The target is a bacterial ASCH domain-containing protein, or possibly one domain of it. The site is a helix and the loop leading into it, flanked by residues from elsewhere in the chain, and the binder is a nanobody. All structures and effects on binding here are computed estimates, and none has been tested in the lab.

Target sequence: MRRMSFALTKEQVKNQSKNVTRRQGWANLKPGDLVQPVEKCMGLKKGEKQKLIGGPIRILSNRPEPVDAIRISKNECVREGFPDWTAREFIALYCATNKIKPGDTCNRIHFEYVNPL

Starting nanobody: QVQLVESGGGLVQAGGSLRLSCAASGFTFPPVVFAWFRRAPGKEREFVAAITVRNSWAYYADSVKGRFTISRDHAKNTVSLQMNSLRPEDTAVYYCAAVTLYEDDYGILDVDFYWGQGTRVTVSA

Modelled complex:
């Protein structure tokens, strides 16, 4: 089972309010795949173990789209776990952290929780 | 010309506190997000914290949550990082970053990312 880091949205995964994540490098996930959310995938010290965030998630869809396509639906920031953010704020942070432009492709991954609260 | 100037770094014992500051100026397009990143020796830059300009909502890497606080002085266009309960693993060069977003007349977005020069934080055991 692949592990996915939710460092910025740990609380939204823990309380299960997030059900969409946009990623770079995750094009190989398919509907039905199981993924384990973790707090940190990289920067672990020798002997440090990943902390799990609840149980597994099941992938419902994974589609390529421009990062700035998040502007099309008002509920996308809510689904990403940022209900009080504008799409522009999301685009700015996503592009800065991934070193890409708003028109560049991301994978929009929609998922559900295997063990809902 | 965009300038980000960090200050407040230094040497501190484990358990201590430091406050970093970043003065930002020279933007053609106003920033939408400010952030702090850090680079430990031999490692890549990692995200520490971010704050939105509009509503000052803050977000943190898990490794610093509960110990670090990002804040913004709206009037002075400065961003601060209060670092409490410091640990040796927090030793790094800390970089202030600003993210600007520009939309042209056709609705095409562009994002620019600006770094400061960094301020060194050393936490001794």
């Amino acid at each position: 089972m692949r592990r996915m880091s939710f460092a910025l949205t740990k609380e939204q995964v823990k309380n299960q309010s997030k059900n969409v994540t946009r990623r770079q490098g995750w094009a190989n996930l398919k509907p039905g795949d199981l993924v384990q959310p973790v707090e940190k995938c990289m920067g672990l010290k020798k002997g440090e173990k990943q902390k799990l965030i609840g149980g597994p998630i099941r992938i419902l869809s994974n589609r390529p789209e421009p990062v700035d396509a998040i502007r099309i639906s008002k509920n996308e920031c809510v689904r990403e776990g940022f209900p009080d953010w504008t799409a522009r704020e999301f685009i700015a942070l996503y592009c800065a952290t991934n070193k890409i432009k708003p028109g560049d492709t991301c994978n929009r991954i929609h998922f559900e929780y295997v063990n809902p609260l | 010309q965009v300038q980000l100037v960090e200050s407040g770094g230094g040497l501190v014992q484990a358990g201590g506190s430091l406050r970093l500051s970043c003065a930002a100026s020279g933007f053609t397009f106003p920033p939408v997000v400010f952030a702090w990143f850090r680079r430990a020796p031999g490692k890549e830059r990692e995200f520490v914290a971010a704050i939105t300009v509009r509503n000052s909502w803050a977000y943190y890497a898990d490794s610093v949550k509960g110990r670090f606080t990002i804040s913004r002085d709206h009037a002075k266009n400065t961003v601060s990082l209060q670092m409490n309960s410091l640990r040796p693993e927090d030793t790094a060069v800390y970089y202030c970053a600003a993210v600007t977003l520009y939309e042209d007349d056709y609705g095409i977005l562009d994002v620019d990312f600006y770094w400061g020069q960094g301020t060194r934080v050393t936490v001794s055991a």

Each design adds a mutation to the parent, the best design so far. Residues belong to the nanobody unless marked as the target's.

In CDR2, W57 rests against target D84. Is the W57S design a poorer binder than the starting nanobody?

Prediction: No, it is a far better binder, and it becomes the parent. S57 hydrogen-bonds to target W85, and V33 now packs against that same tryptophan. A small polar side chain probably lets the nanobody settle closer to this loop, outweighing the loss of D112's salt bridge to target K101.

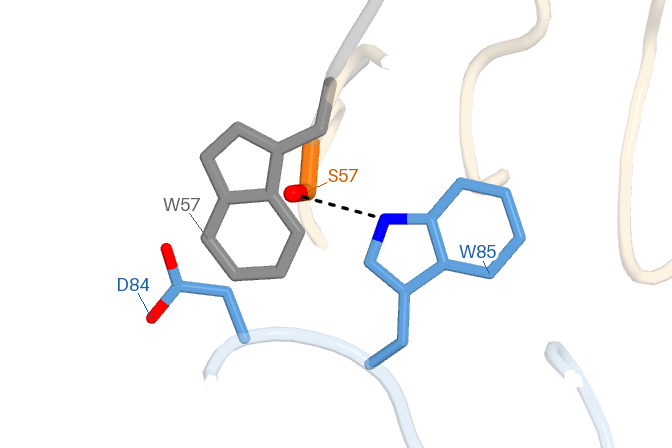
W57S beside target D84 and W85, with the old side chain gray, the new one orange and target residues blue. Dashes in these pictures mark polar contacts in a single prediction; a bond that most other predictions lack is treated as absent in the text.

V99, in CDR3, touches A92 on the target helix. Does V99I hurt or help binding?

Prediction: It helps, and the mutation is kept. I99 reaches target L93 and A96 as well as A92, so its extra carbon likely fills space along the helix's nonpolar face.

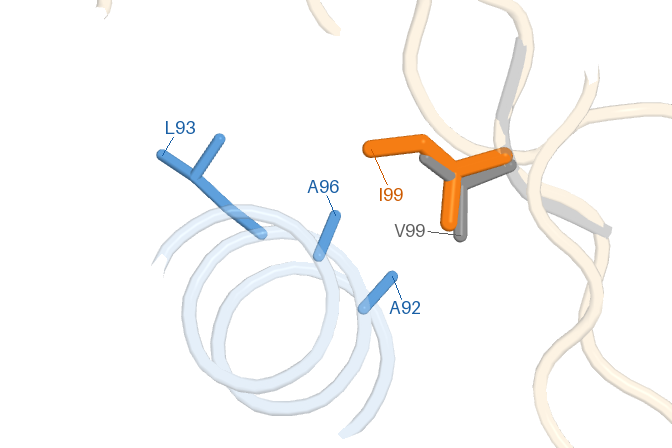
V99I with target A92, L93 and A96.

N55, in CDR2, hydrogen-bonds to the backbone of target D84. Is binding impaired by N55Y?

Prediction: Yes, severely, so N55 stays. The tyrosine finds no stable contact, and neighboring R54 loses its hold on target D84 and T86. The asparagine seems to help position this whole turn.

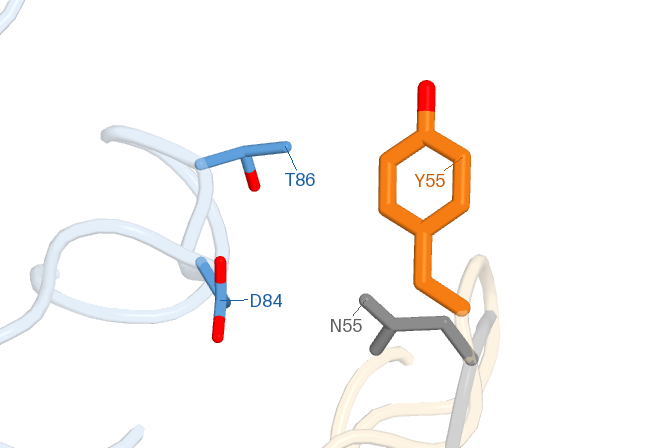
N55Y with target D84 and T86.

R54 hydrogen-bonds to the target's D84 backbone, lies against its T86 and forms a salt bridge with its E89. What happens to binding with R54H?

Prediction: It gets much weaker, and the parent stands. Histidine touches target T86 and hydrogen-bonds to target E89, but the salt bridge and backbone bond are gone. It probably lacks the necessary reach and charge.

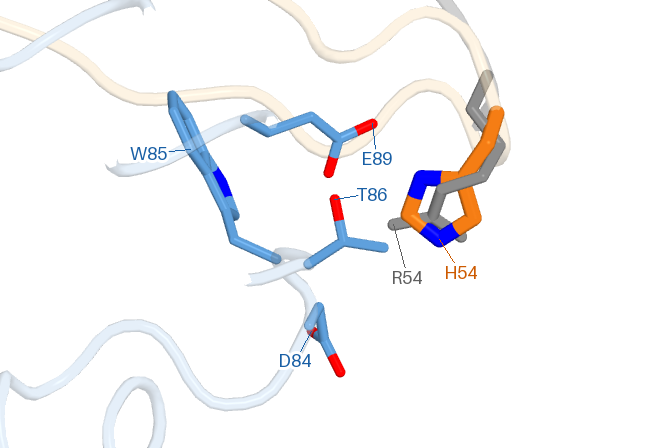
R54H with target D84, W85, T86 and E89.

V33, in CDR1, sits against target W85 and E89. Is the V33A design a poorer binder than the parent?

Prediction: Yes, a far poorer one. Alanine only grazes target L93, while F47 and A50 lose that residue and F37 loses target T97. Trimming this side chain may shift how the nanobody sits on the helix.

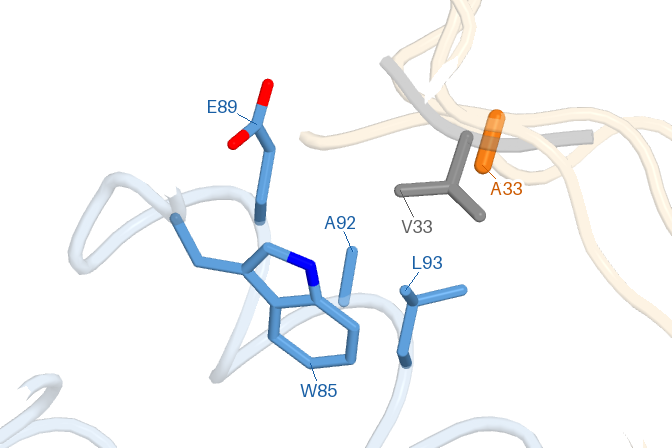
V33A with target W85, E89, A92 and L93.

Threonine has nearly the shape of the valine that meets target W85 and E89. Does V33T hurt or help?

Prediction: It hurts badly. No reliable bound arrangement emerges, so there are no contacts to explain why. One possibility is that a hydroxyl is costly to bury where a methyl group sat.

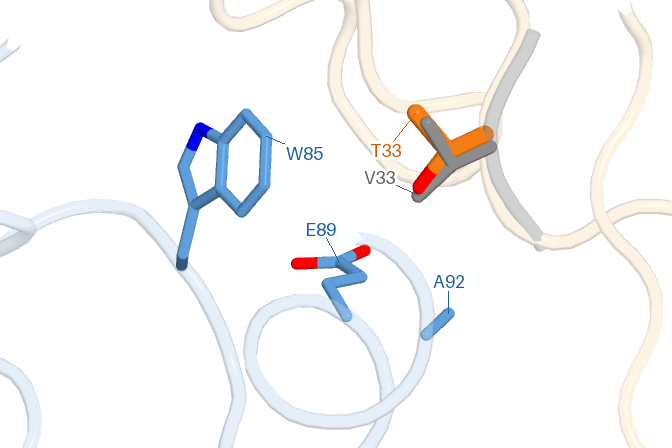
V33T with target W85, E89 and A92.

Back in CDR2, S57 hydrogen-bonds to target W85. Is binding impaired by S57T?

Prediction: Yes, greatly. Threonine has a hydroxyl too, yet it only brushes target D84 and W85, and both N55 and Y59 lose their hydrogen bonds to that loop's backbone. The added methyl likely crowds a tight spot.

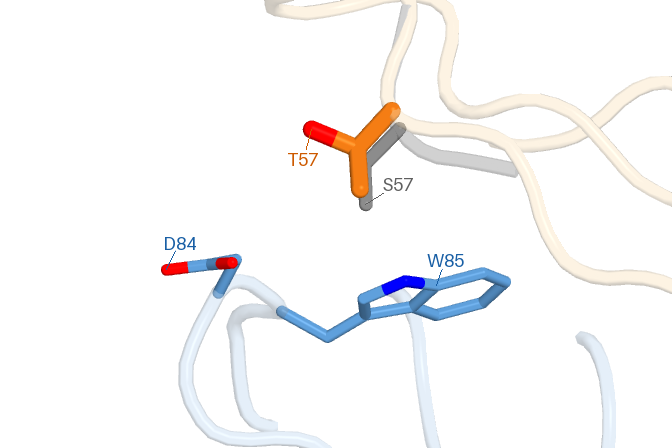
S57T with target D84 and W85.

S57K trades the serine bonded to target W85 for a positive charge near target D84. What happens to binding?

Prediction: It gets much weaker. Lysine lies against target D84 without forming a salt bridge, and the hydrogen bonds from positions 55 and 57 disappear. A nearby opposite charge apparently cannot make up for a poor fit.

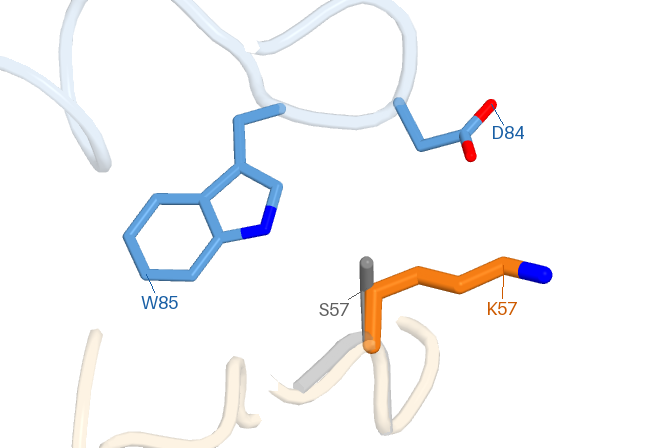
S57K with target D84 and W85.

R54N puts a short, neutral amide in place of the CDR2 arginine that spans target D84, T86 and E89. Is this design a poorer binder than the parent?

Prediction: Yes, far poorer. Its placement on the target is too uncertain to read contacts from. Taken with histidine, the result suggests that arginine's length and charge matter here.

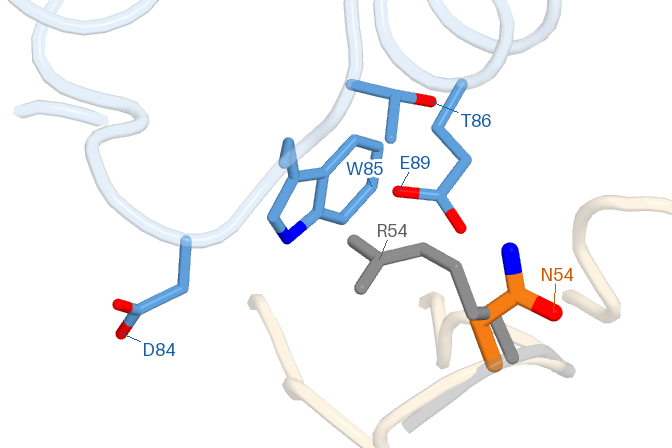
R54N with target D84, W85, T86 and E89.

V32, in CDR1, makes only glancing contact with target E89 and A92. Does V32T hurt or help?

Prediction: Neither, so the parent keeps valine. T32 packs more fully against both residues, but N55 loses its backbone bond and I99 slips off target L93. The gains and losses may cancel.

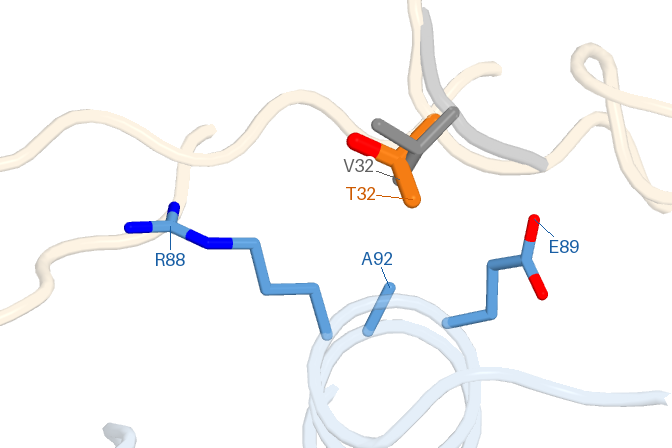
V32T with target R88, E89 and A92.

L109, in CDR3, leans on target R71 and P102. Is binding impaired by L109V?

Prediction: Yes, it is impaired. Valine scarcely reaches target P102, and the G107 backbone loses its hydrogen bond to target R71. Although I108 picks up contacts with target R71 and I91, the longer leucine appears to anchor this stretch better.

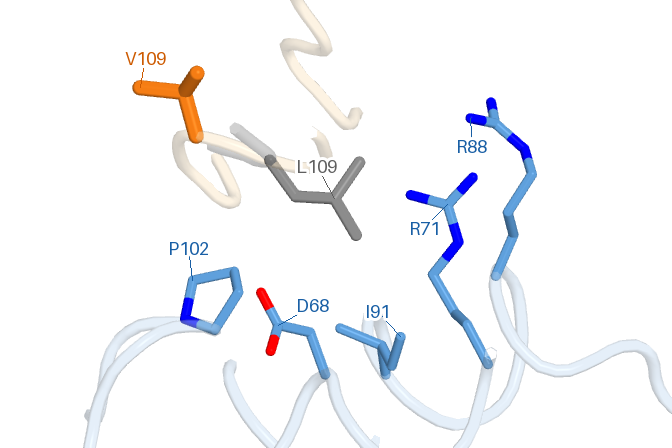
L109V with target R71, I91 and P102.

V33M places a longer, flexible side chain where CDR1's valine meets target W85 and E89. What happens to binding?

Prediction: It gets weaker. Methionine keeps both contacts and adds target L93, but A50 loses that leucine, and Y59 and D62 lose hydrogen bonds to the target backbone. The extra length may nudge other residues out of place.

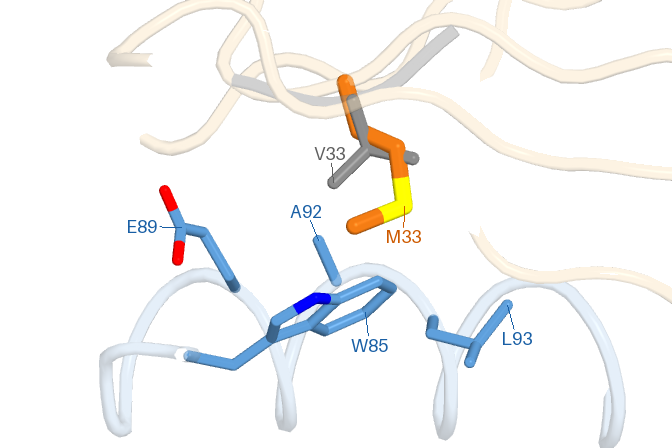
V33M with target W85, E89, A92 and L93.

F113, near the end of CDR3, rests on target A96. Is the F113V design a poorer binder than the parent?

Prediction: No, it is a better binder, and it becomes the parent. Valine touches the same target alanine, so the contacts do not explain the gain. A compact side chain may simply be easier to accommodate.

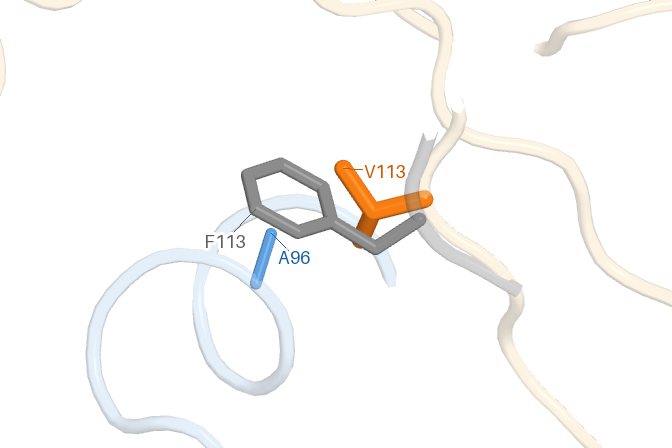
F113V with target A96.

S57G removes the CDR2 side chain that hydrogen-bonds to target W85. Does it hurt or help?

Prediction: It hurts, so serine stays. Glycine only skims target W85, and N55 loses its bond to target D84. Small size alone seems insufficient: serine's hydroxyl probably contributes, and glycine may also loosen the loop.

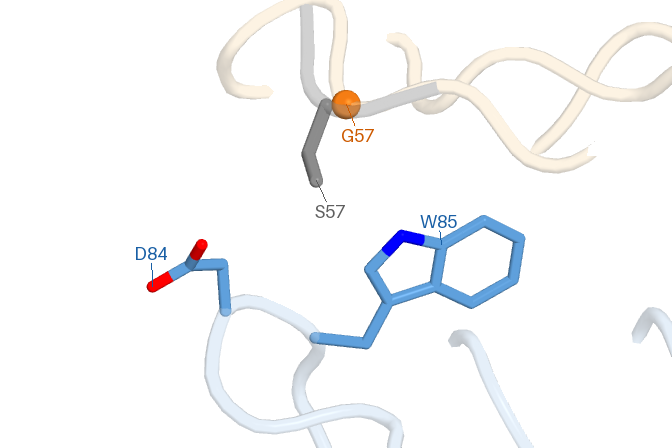
S57G with target D84 and W85.

In CDR3, I99 covers target A92, L93 and A96. Is binding impaired by I99Y?

Prediction: Yes, severely. Tyrosine touches the same residues, but framework F37 and F47 lose target T97, and F47 also loses target L93. The large ring likely props the framework away from the helix.

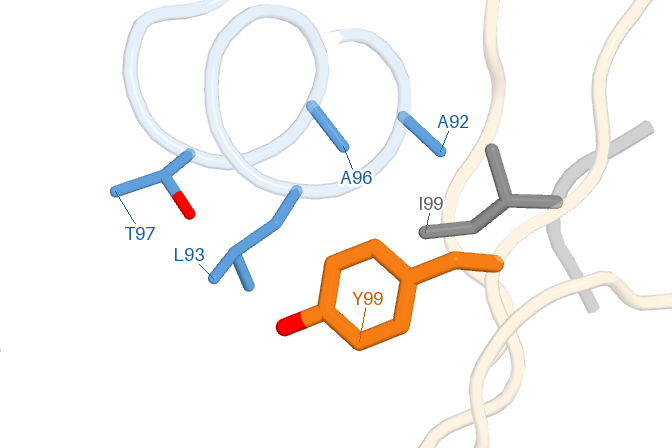
I99Y with target A92, L93, A96 and T97.

Y59, in CDR2, packs against target F82 and W85 and hydrogen-bonds to the backbone of target G81. What happens to binding with Y59L?

Prediction: It is roughly unchanged, and the parent keeps tyrosine. Leucine gives up the hydrogen bond but holds both aromatic contacts and adds target L8. Nonpolar packing may be this position's main contribution.

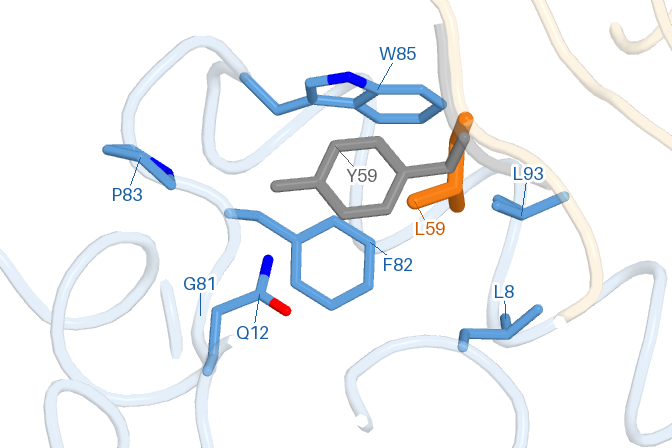
Y59L with target L8, G81, F82 and W85.

V33N brings a polar amide to the CDR1 position that touches target W85 and E89. Is this design a poorer binder than the parent?

Prediction: Yes, a poorer binder. Asparagine still meets target W85 and hydrogen-bonds to the backbone of target E89, but E103 and G107 lose their links to target R71, and L101 loses target I91. The new bond seems to come at the expense of CDR3's fit.

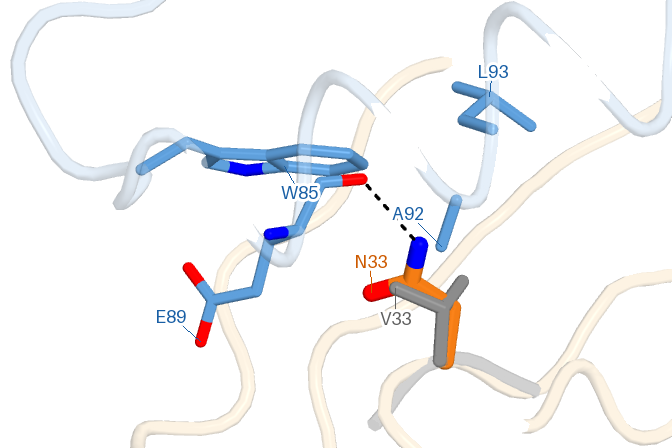
V33N with target W85, E89, A92 and L93.

Y59R puts a long, charged side chain where CDR2's tyrosine contacts target G81, F82 and W85. Does it hurt or help?

Prediction: Neither, and the parent stands. Arginine preserves those contacts and adds a salt bridge to target D84. The cost of pulling water away from the charges may offset their attraction.

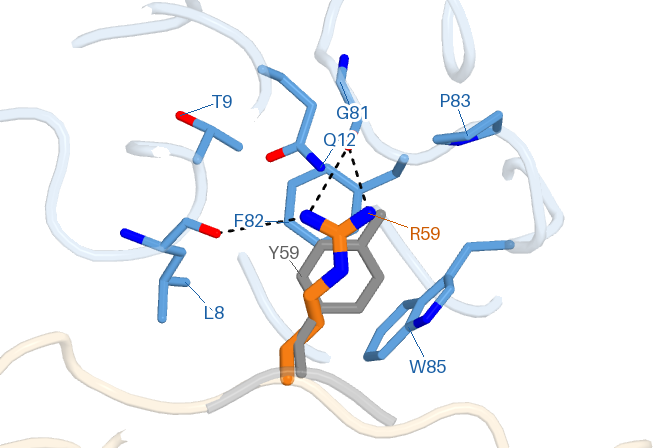
Y59R with target G81, F82 and W85.

The best design overall carries W57S, V99I and F113V, and is predicted to bind far better than the starting nanobody, with a confidently modeled interface.

Final nanobody: QVQLVESGGGLVQAGGSLRLSCAASGFTFPPVVFAWFRRAPGKEREFVAAITVRNSSAYYADSVKGRFTISRDHAKNTVSLQMNSLRPEDTAVYYCAAITLYEDDYGILDVDVYWGQGTRVTVSA

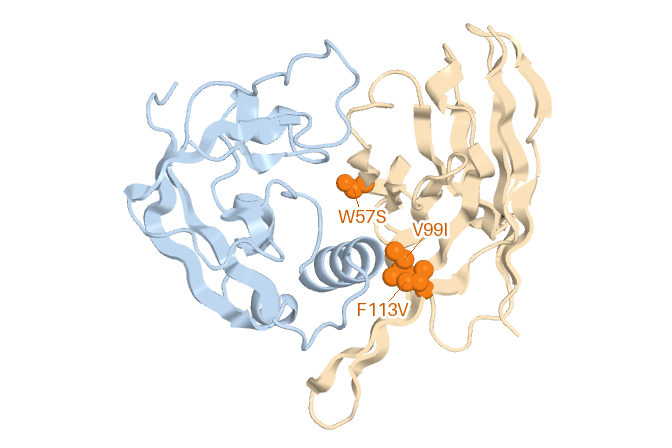
The final complex, with the target pale blue, the nanobody pale orange and the side chains from W57S, V99I and F113V as orange spheres.

Along the target loop from G81 to T86, the predictions favor closely fitted polar side chains in CDR2. That means a small serine at 57 to bond with target W85, asparagine at 55 to bond with the target backbone, and arginine at 54 to reach both that backbone and target E89. Position 59 is more forgiving: tyrosine, leucine and arginine all cover target F82 and W85 and fare about equally.

Along the target helix and beside it, the predictions favor medium-sized aliphatic side chains: valine at 33, isoleucine at 99, leucine at 109 and valine at 113. Framework F37 and F47 complete the modeled packing, and E103 pairs with target R71 and R88, though no mutation tests these directly.

The changes they disfavor are bulk at 55, 57 or 99, glycine at 57, shorter side chains at 54 or 109, and a different size or polarity at 33. On this target, a new contact is expected to help most when the rest of the interface stays seated.